Designing a nanobody against a Brevibacillus nucleotidyltransferase domain-containing protein

The surface this nanobody covers is made mostly of β-strands, with leucine and phenylalanine side chains lying near charged ones. It belongs to a nucleotidyltransferase domain-containing protein from Brevibacillus. All structures and changes in binding described here are computed, and none is measured.

Target sequence: MHRQSIMNRIEQDLLKDSNILSVFYGGSIGNQNTDLHSDIDLRIVVKDEFYEEYLALKKQRAKNWGNVLFYEDDPLANYSVAHFSSFIKVDSFYYRAEDMQPSMVTS

Starting nanobody: EVQLVESGGGLVQAGESLRLSCAASGSIADATVAGWYRQPPGKQREGVAAIYLDESTAYAESVKGRFAISKANAKNTVYLQMNSLRPEDTAVYYCKVEKGRKEYWGQGTQVTVSS

Residues are numbered sequentially along each chain, not by an antibody scheme. At the start, the binder's CDR2 loop lies over the target's L69, F70, H83 and F87, while CDR1 and CDR3 meet the target's E72. Every edit is to the binder, and each design is compared with the incumbent, the best design up to that point.

What happens with A50→N in CDR2 and E98→R in CDR3?

Result: The pair is predicted to improve binding and becomes the incumbent. E98 formed a salt bridge with the target's K89 but sat near the like-charged E72. Arginine reverses this, bridging to E72 and lying against the like-charged K89. N50 rests on the target's F87, as alanine did. The binder also gains a hydrogen bond from T32 to E72 and a contact from V33 to the target's H83. Better pairing with E72 is a plausible cause, though neither edit is tested alone.

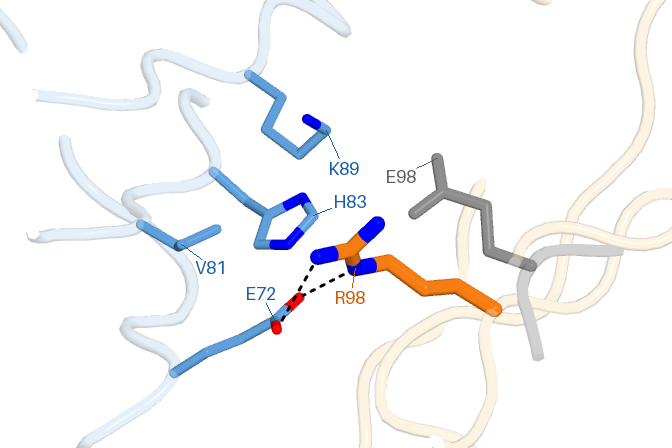
E98→R beside the target's E72, V81, H83 and K89, with the old side chain gray, the new one orange and target residues blue. Only one of the repeated predictions is pictured each time, with dashes for its possible hydrogen bonds; only those that persist from model to model count as bonds in the text.

Does Y59→V, in CDR2, make a difference?

Result: Predicted binding is essentially unchanged, and the incumbent stays. Tyrosine and valine both only graze the target's F87, although the binder's A58 now settles against it. The large ring seems to contribute little here.

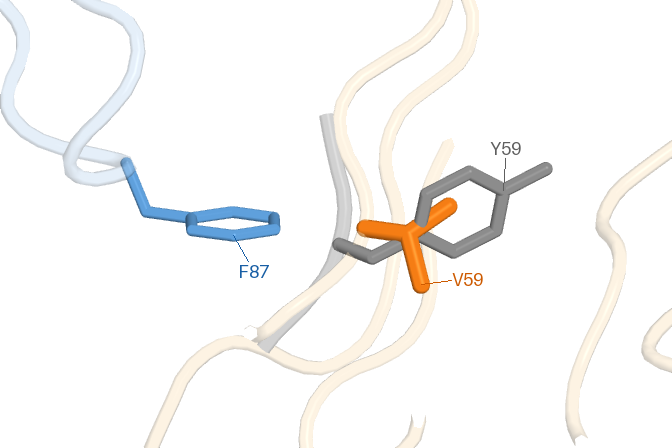
Y59→V with the target's F87.

How does D54→M, also in CDR2, fare?

Result: It ranks far lower and is dropped. D54 lies against the target's F70, which might seem a good partner for hydrophobic methionine, yet the variant cannot be placed reliably on the target. Aspartate may help shape the loop, but the contacts do not reveal the cause.

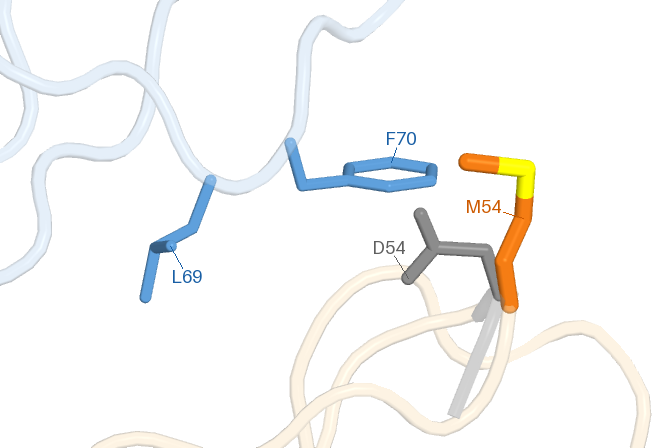
D54→M laid onto the earlier pose, near the target's L69 and F70.

What about N50→Y and A58→L in CDR2, with R98→D in CDR3?

Result: The design ranks about level with the incumbent and is not kept. Y50 stays on the target's F87, and L58 leans on L69 and F87, which alanine only brushed. D98 gives up the salt bridge to E72 and scarcely reaches K89, while the binder's R101 finds a bridge to the target's D91. The binder's V33 loses the target's H83, and its Y52 loses L69. Gains and losses may be cancelling.

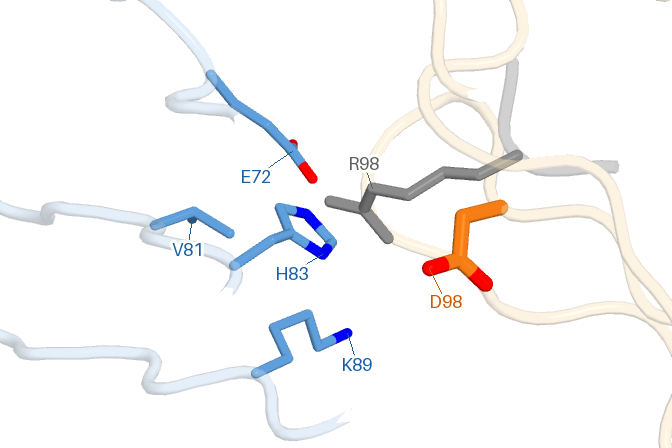
R98→D with the target's E72, V81, H83 and K89.

What does A58→G do by itself?

Result: This edit is expected to enhance affinity and joins the incumbent. Alanine skimmed the target's L69, S85 and F87, and glycine still skims L69 and F87. No new contact explains the gain, though glycine's backbone freedom might help CDR2 settle.

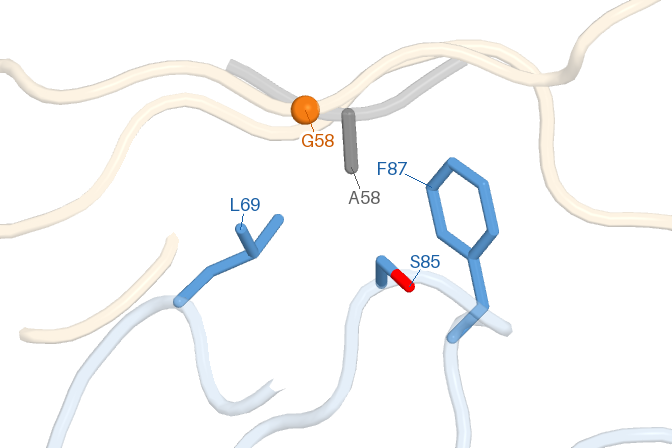
A58→G with the target's L69, S85 and F87.

How do the CDR2 edits L53→D, D54→Y and S56→H work together?

Result: They bring a large predicted loss and are discarded. In the incumbent, L53 and D54 both rest on the target's F70, and S56 lightly touches L69. The variant has no dependable binding pose. Disturbing the fit around F70 is a likely reason, but the edits cannot be separated.

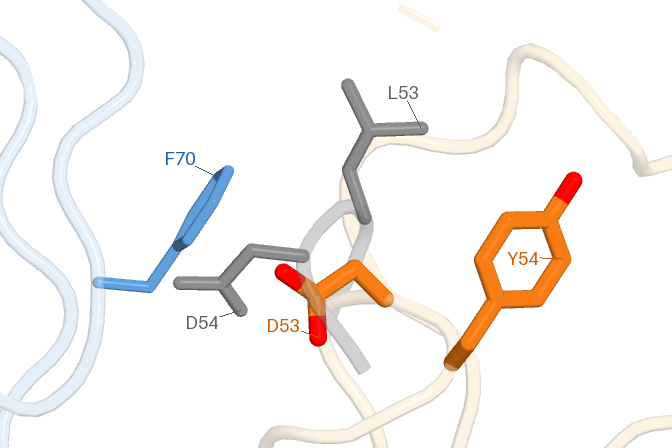
D54→Y and L53→D laid onto the earlier pose, beside the target's F70.

And if L53→D is paired with Y59→F?

Result: Binding is predicted to be greatly impaired, so the incumbent stands. D53 still meets the target's F70, and F59 grazes F87 as tyrosine did. However, the binder shifts and its T32 loses the hydrogen bond to the target's E72. Aspartate is the likelier cause, since a carboxylate is a poor substitute for leucine against an aromatic ring.

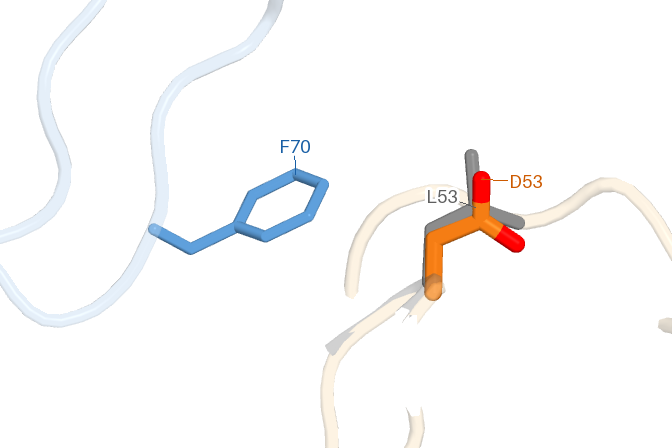
L53→D with the target's F70.

What follows from Y52→H in CDR2?

Result: The design ranks far lower and is set aside. Y52 spans the target's L69, F70 and H83, and with histidine no convincing pose emerges. The smaller, more polar ring probably cannot reproduce that fit.

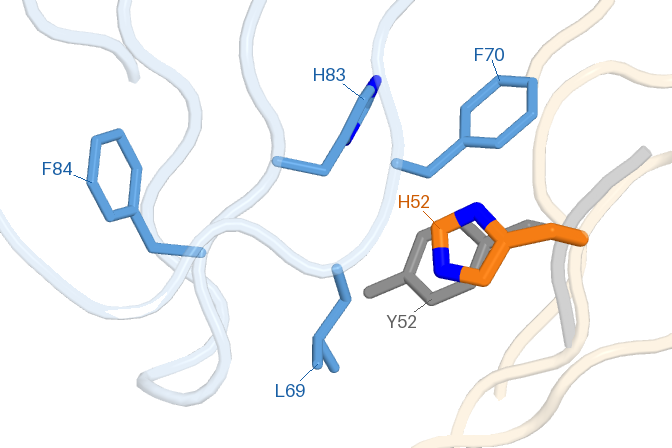
Y52→H laid onto the earlier pose, among the target's L69, F70, H83 and F84.

What is the effect of T32→A in CDR1 together with L53→D?

Result: The pair is expected to reduce affinity sharply and is not kept. T32 lay against the target's E72 and hydrogen-bonded to it, while L53 covered F70. The pose moves, and neither replacement keeps a lasting contact. Alanine has no hydroxyl and aspartate lacks leucine's nonpolar surface, so both may contribute.

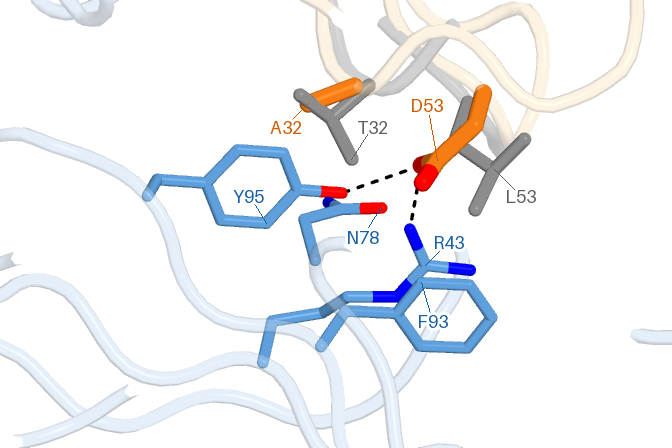
T32→A and L53→D, with the old binder laid onto the new pose, near the target's R43, N78, F93 and Y95.

Does G100→R, in CDR3, change anything?

Result: There is no clear predicted change, and glycine stays. Neither residue makes a persistent contact with the target. The neighbouring R101 gains a salt bridge to the target's D91, without evident benefit.

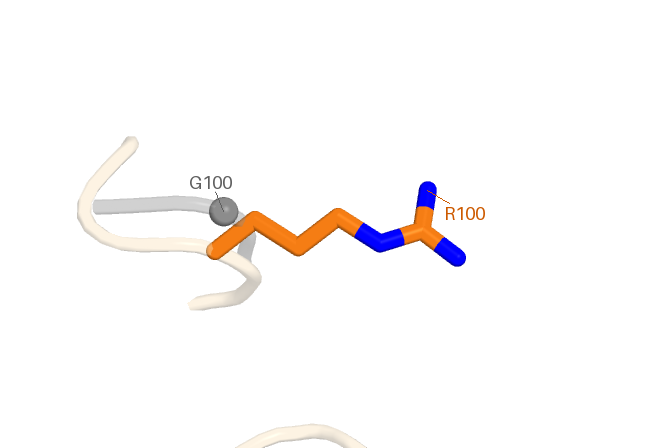
G100→R, with no target residue close enough to be drawn.

What comes of Y52→I and Y59→K in CDR2, with E103→S in CDR3?

Result: A large loss is predicted, and the incumbent remains. The binder docks differently, with I52 on the target's F24, Y95, M100 and M104 instead of L69, F70 and H83. K59 trades the light touch on F87 for a backbone hydrogen bond to the target's S103. The binder's own S103 has no stable contact, whereas glutamate sat near the target's like-charged D39. Losing Y52 may have released the original pose, and the new contacts evidently do not compensate.

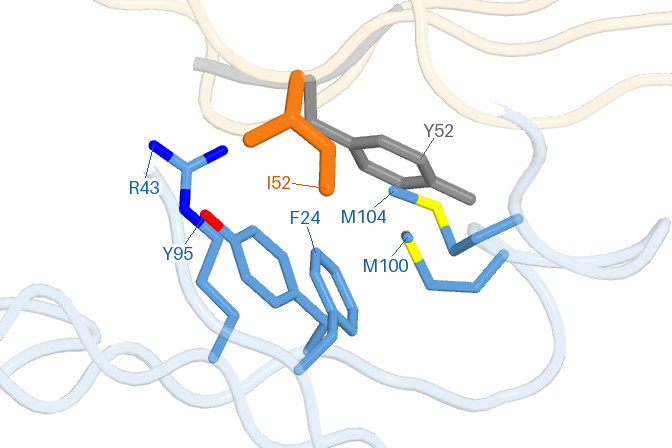
Y52→I, with the old binder laid onto the new pose, near the target's F24, R43, Y95, M100 and M104.

How do S56→A in CDR2 and R101→K in CDR3 compare?

Result: They rank about the same as the incumbent and are not adopted. A56 brushes the target's L69 just as serine did. R101 rested on the target's Y79, whereas lysine forms a salt bridge with E72. This looks like an even exchange, perhaps because the binder's R98 already pairs with E72.

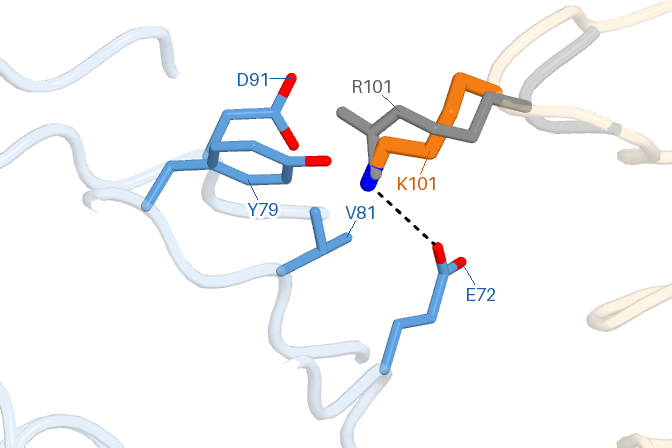
R101→K with the target's E72, Y79, V81 and D91.

What about A29→S in CDR1, with S56→T and Y59→F in CDR2?

Result: This is a predicted gain, and all three edits enter the incumbent. Position 29 has no regular contact before or after, while positions 56 and 59 still only graze the target's L69 and F87, respectively. The contacts do not explain the gain or single out an edit. F59 is tolerated here, which strengthens the suspicion that D53 caused their earlier joint loss.

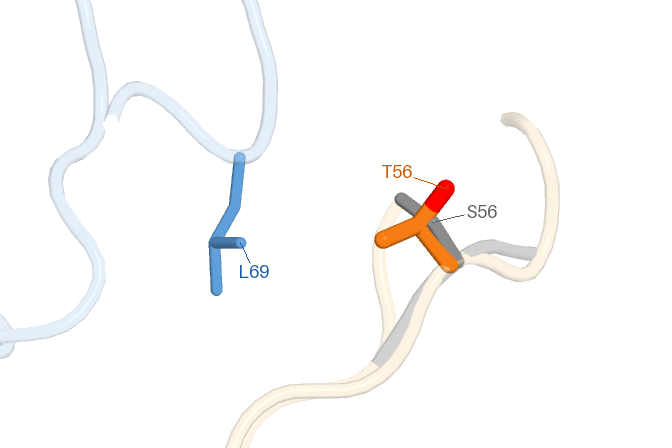
S56→T with the target's L69.

How does the binder respond to Y52→K?

Result: The edit is predicted to impair binding severely and is rejected. Tyrosine's contacts with the target's L69, F70 and H83 give way to an uncertain pose. A flexible, charged chain is probably a poor stand-in for a flat ring on this largely nonpolar patch.

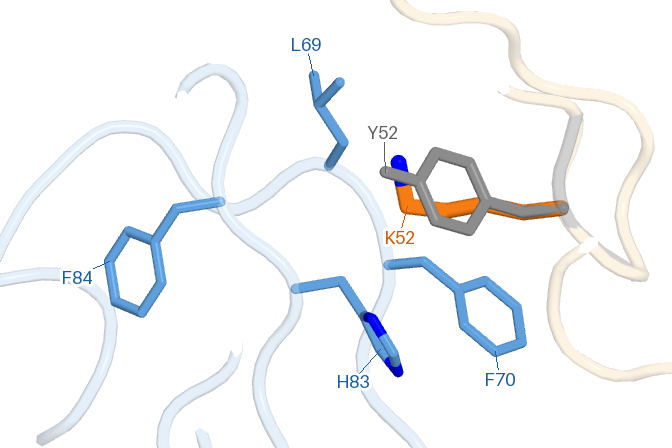
Y52→K laid onto the earlier pose, among the target's L69, F70, H83 and F84.

And to Y52→W?

Result: This too ranks far lower, so tyrosine stays. Tryptophan offers a larger ring to the same L69, F70 and H83, but the complex cannot be modelled reliably. Being aromatic is apparently not enough, and tyrosine's shape or hydroxyl may matter.

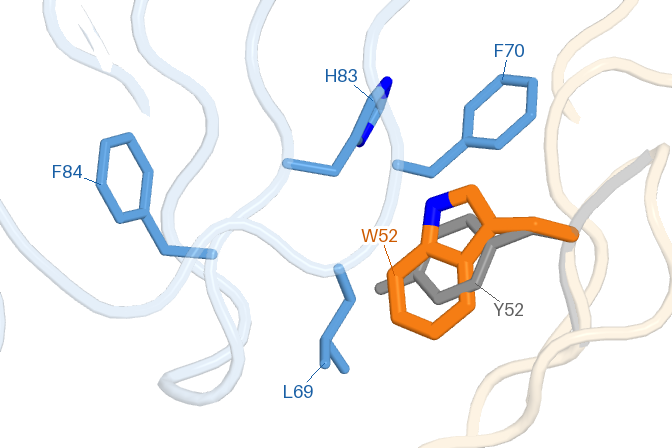
Y52→W laid onto the earlier pose, among the target's L69, F70, H83 and F84.

What happens with T32→L in CDR1 and R98→H in CDR3?

Result: Affinity is expected to fall steeply, and the incumbent holds. L32 still touches the target's E72 but cannot hydrogen-bond through its side chain. H98 only brushes E72 and H83, losing arginine's salt bridge and its contact with K89. Removing both polar links to E72 may be the problem, since the earlier design that lost the bridge but kept threonine ranked level.

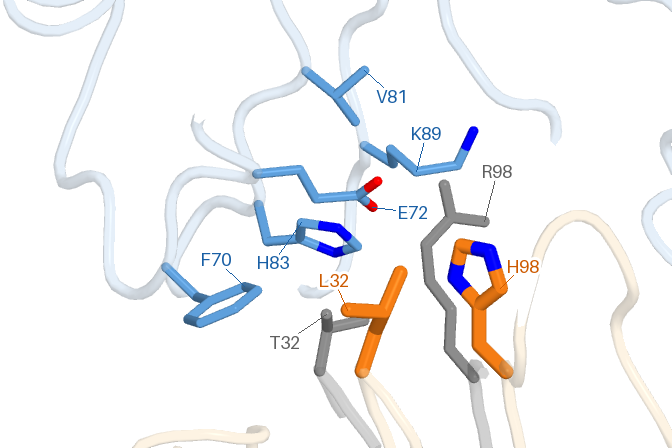
R98→H and T32→L with the target's F70, E72, V81, H83 and K89.

What do T32→M and V33→Y in CDR1 do alongside Y52→M?

Result: The design ranks far lower and is not carried forward. The original residues held the target's E72 through T32, H83 through V33, and L69, F70 and H83 through Y52. With all replaced, no trustworthy pose is found. The other edits at position 52 suggest that losing tyrosine could be enough, so little is learned about V33.

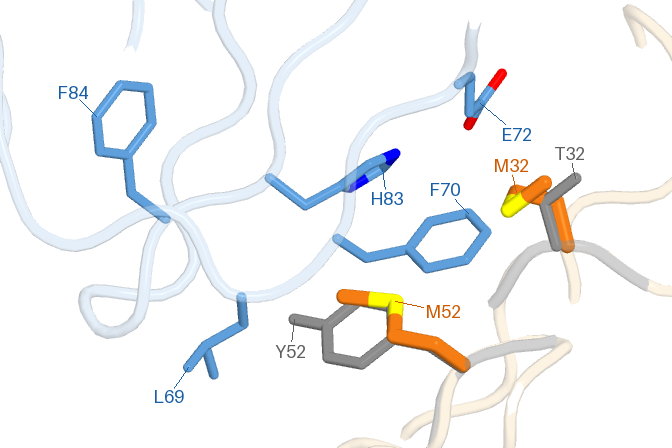
Y52→M and T32→M laid onto the earlier pose, near the target's L69, F70, E72, H83 and F84.

The best design overall carries A29→S, A50→N, S56→T, A58→G, Y59→F and E98→R. It ranks far higher than the start for predicted binding, and its interface is modelled with confidence.

Final nanobody: EVQLVESGGGLVQAGESLRLSCAASGSISDATVAGWYRQPPGKQREGVANIYLDETTGFAESVKGRFAISKANAKNTVYLQMNSLRPEDTAVYYCKVRKGRKEYWGQGTQVTVSS

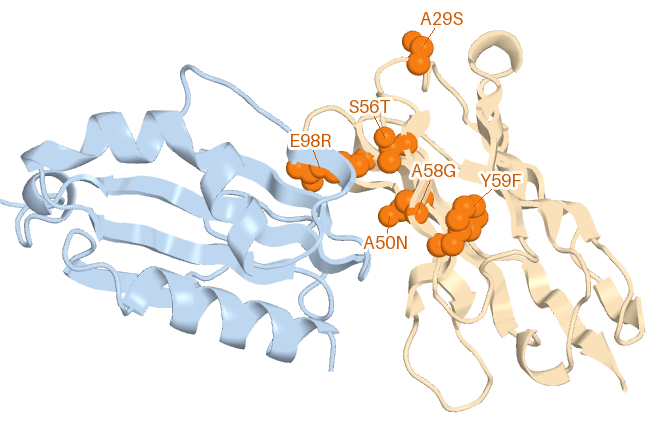
The final complex, with the target pale blue, the binder pale orange and side chains that differ from the start as orange spheres.

Against this target, the predictions favor a CDR2 that fits closely over L69, F70 and H83, with tyrosine at binder position 52, leucine at 53 and aspartate at 54. They also favor polar partners for the target's E72, namely a hydrogen-bonding threonine at 32 and an arginine at 98, although the arginine is never tested alone. Around this core, the binder's V33 meets H83, N50 meets F87, R101 meets Y79, and framework R45 forms a salt bridge with the target's D35.

At the edge, glycine is favored over alanine at binder position 58, while 56, 59, 100 and 101 tolerate some variation. The predictions argue against replacing Y52, even with another ring, against aspartate at 53, against bulky hydrophobic residues at 54, and against giving up both polar links to E72.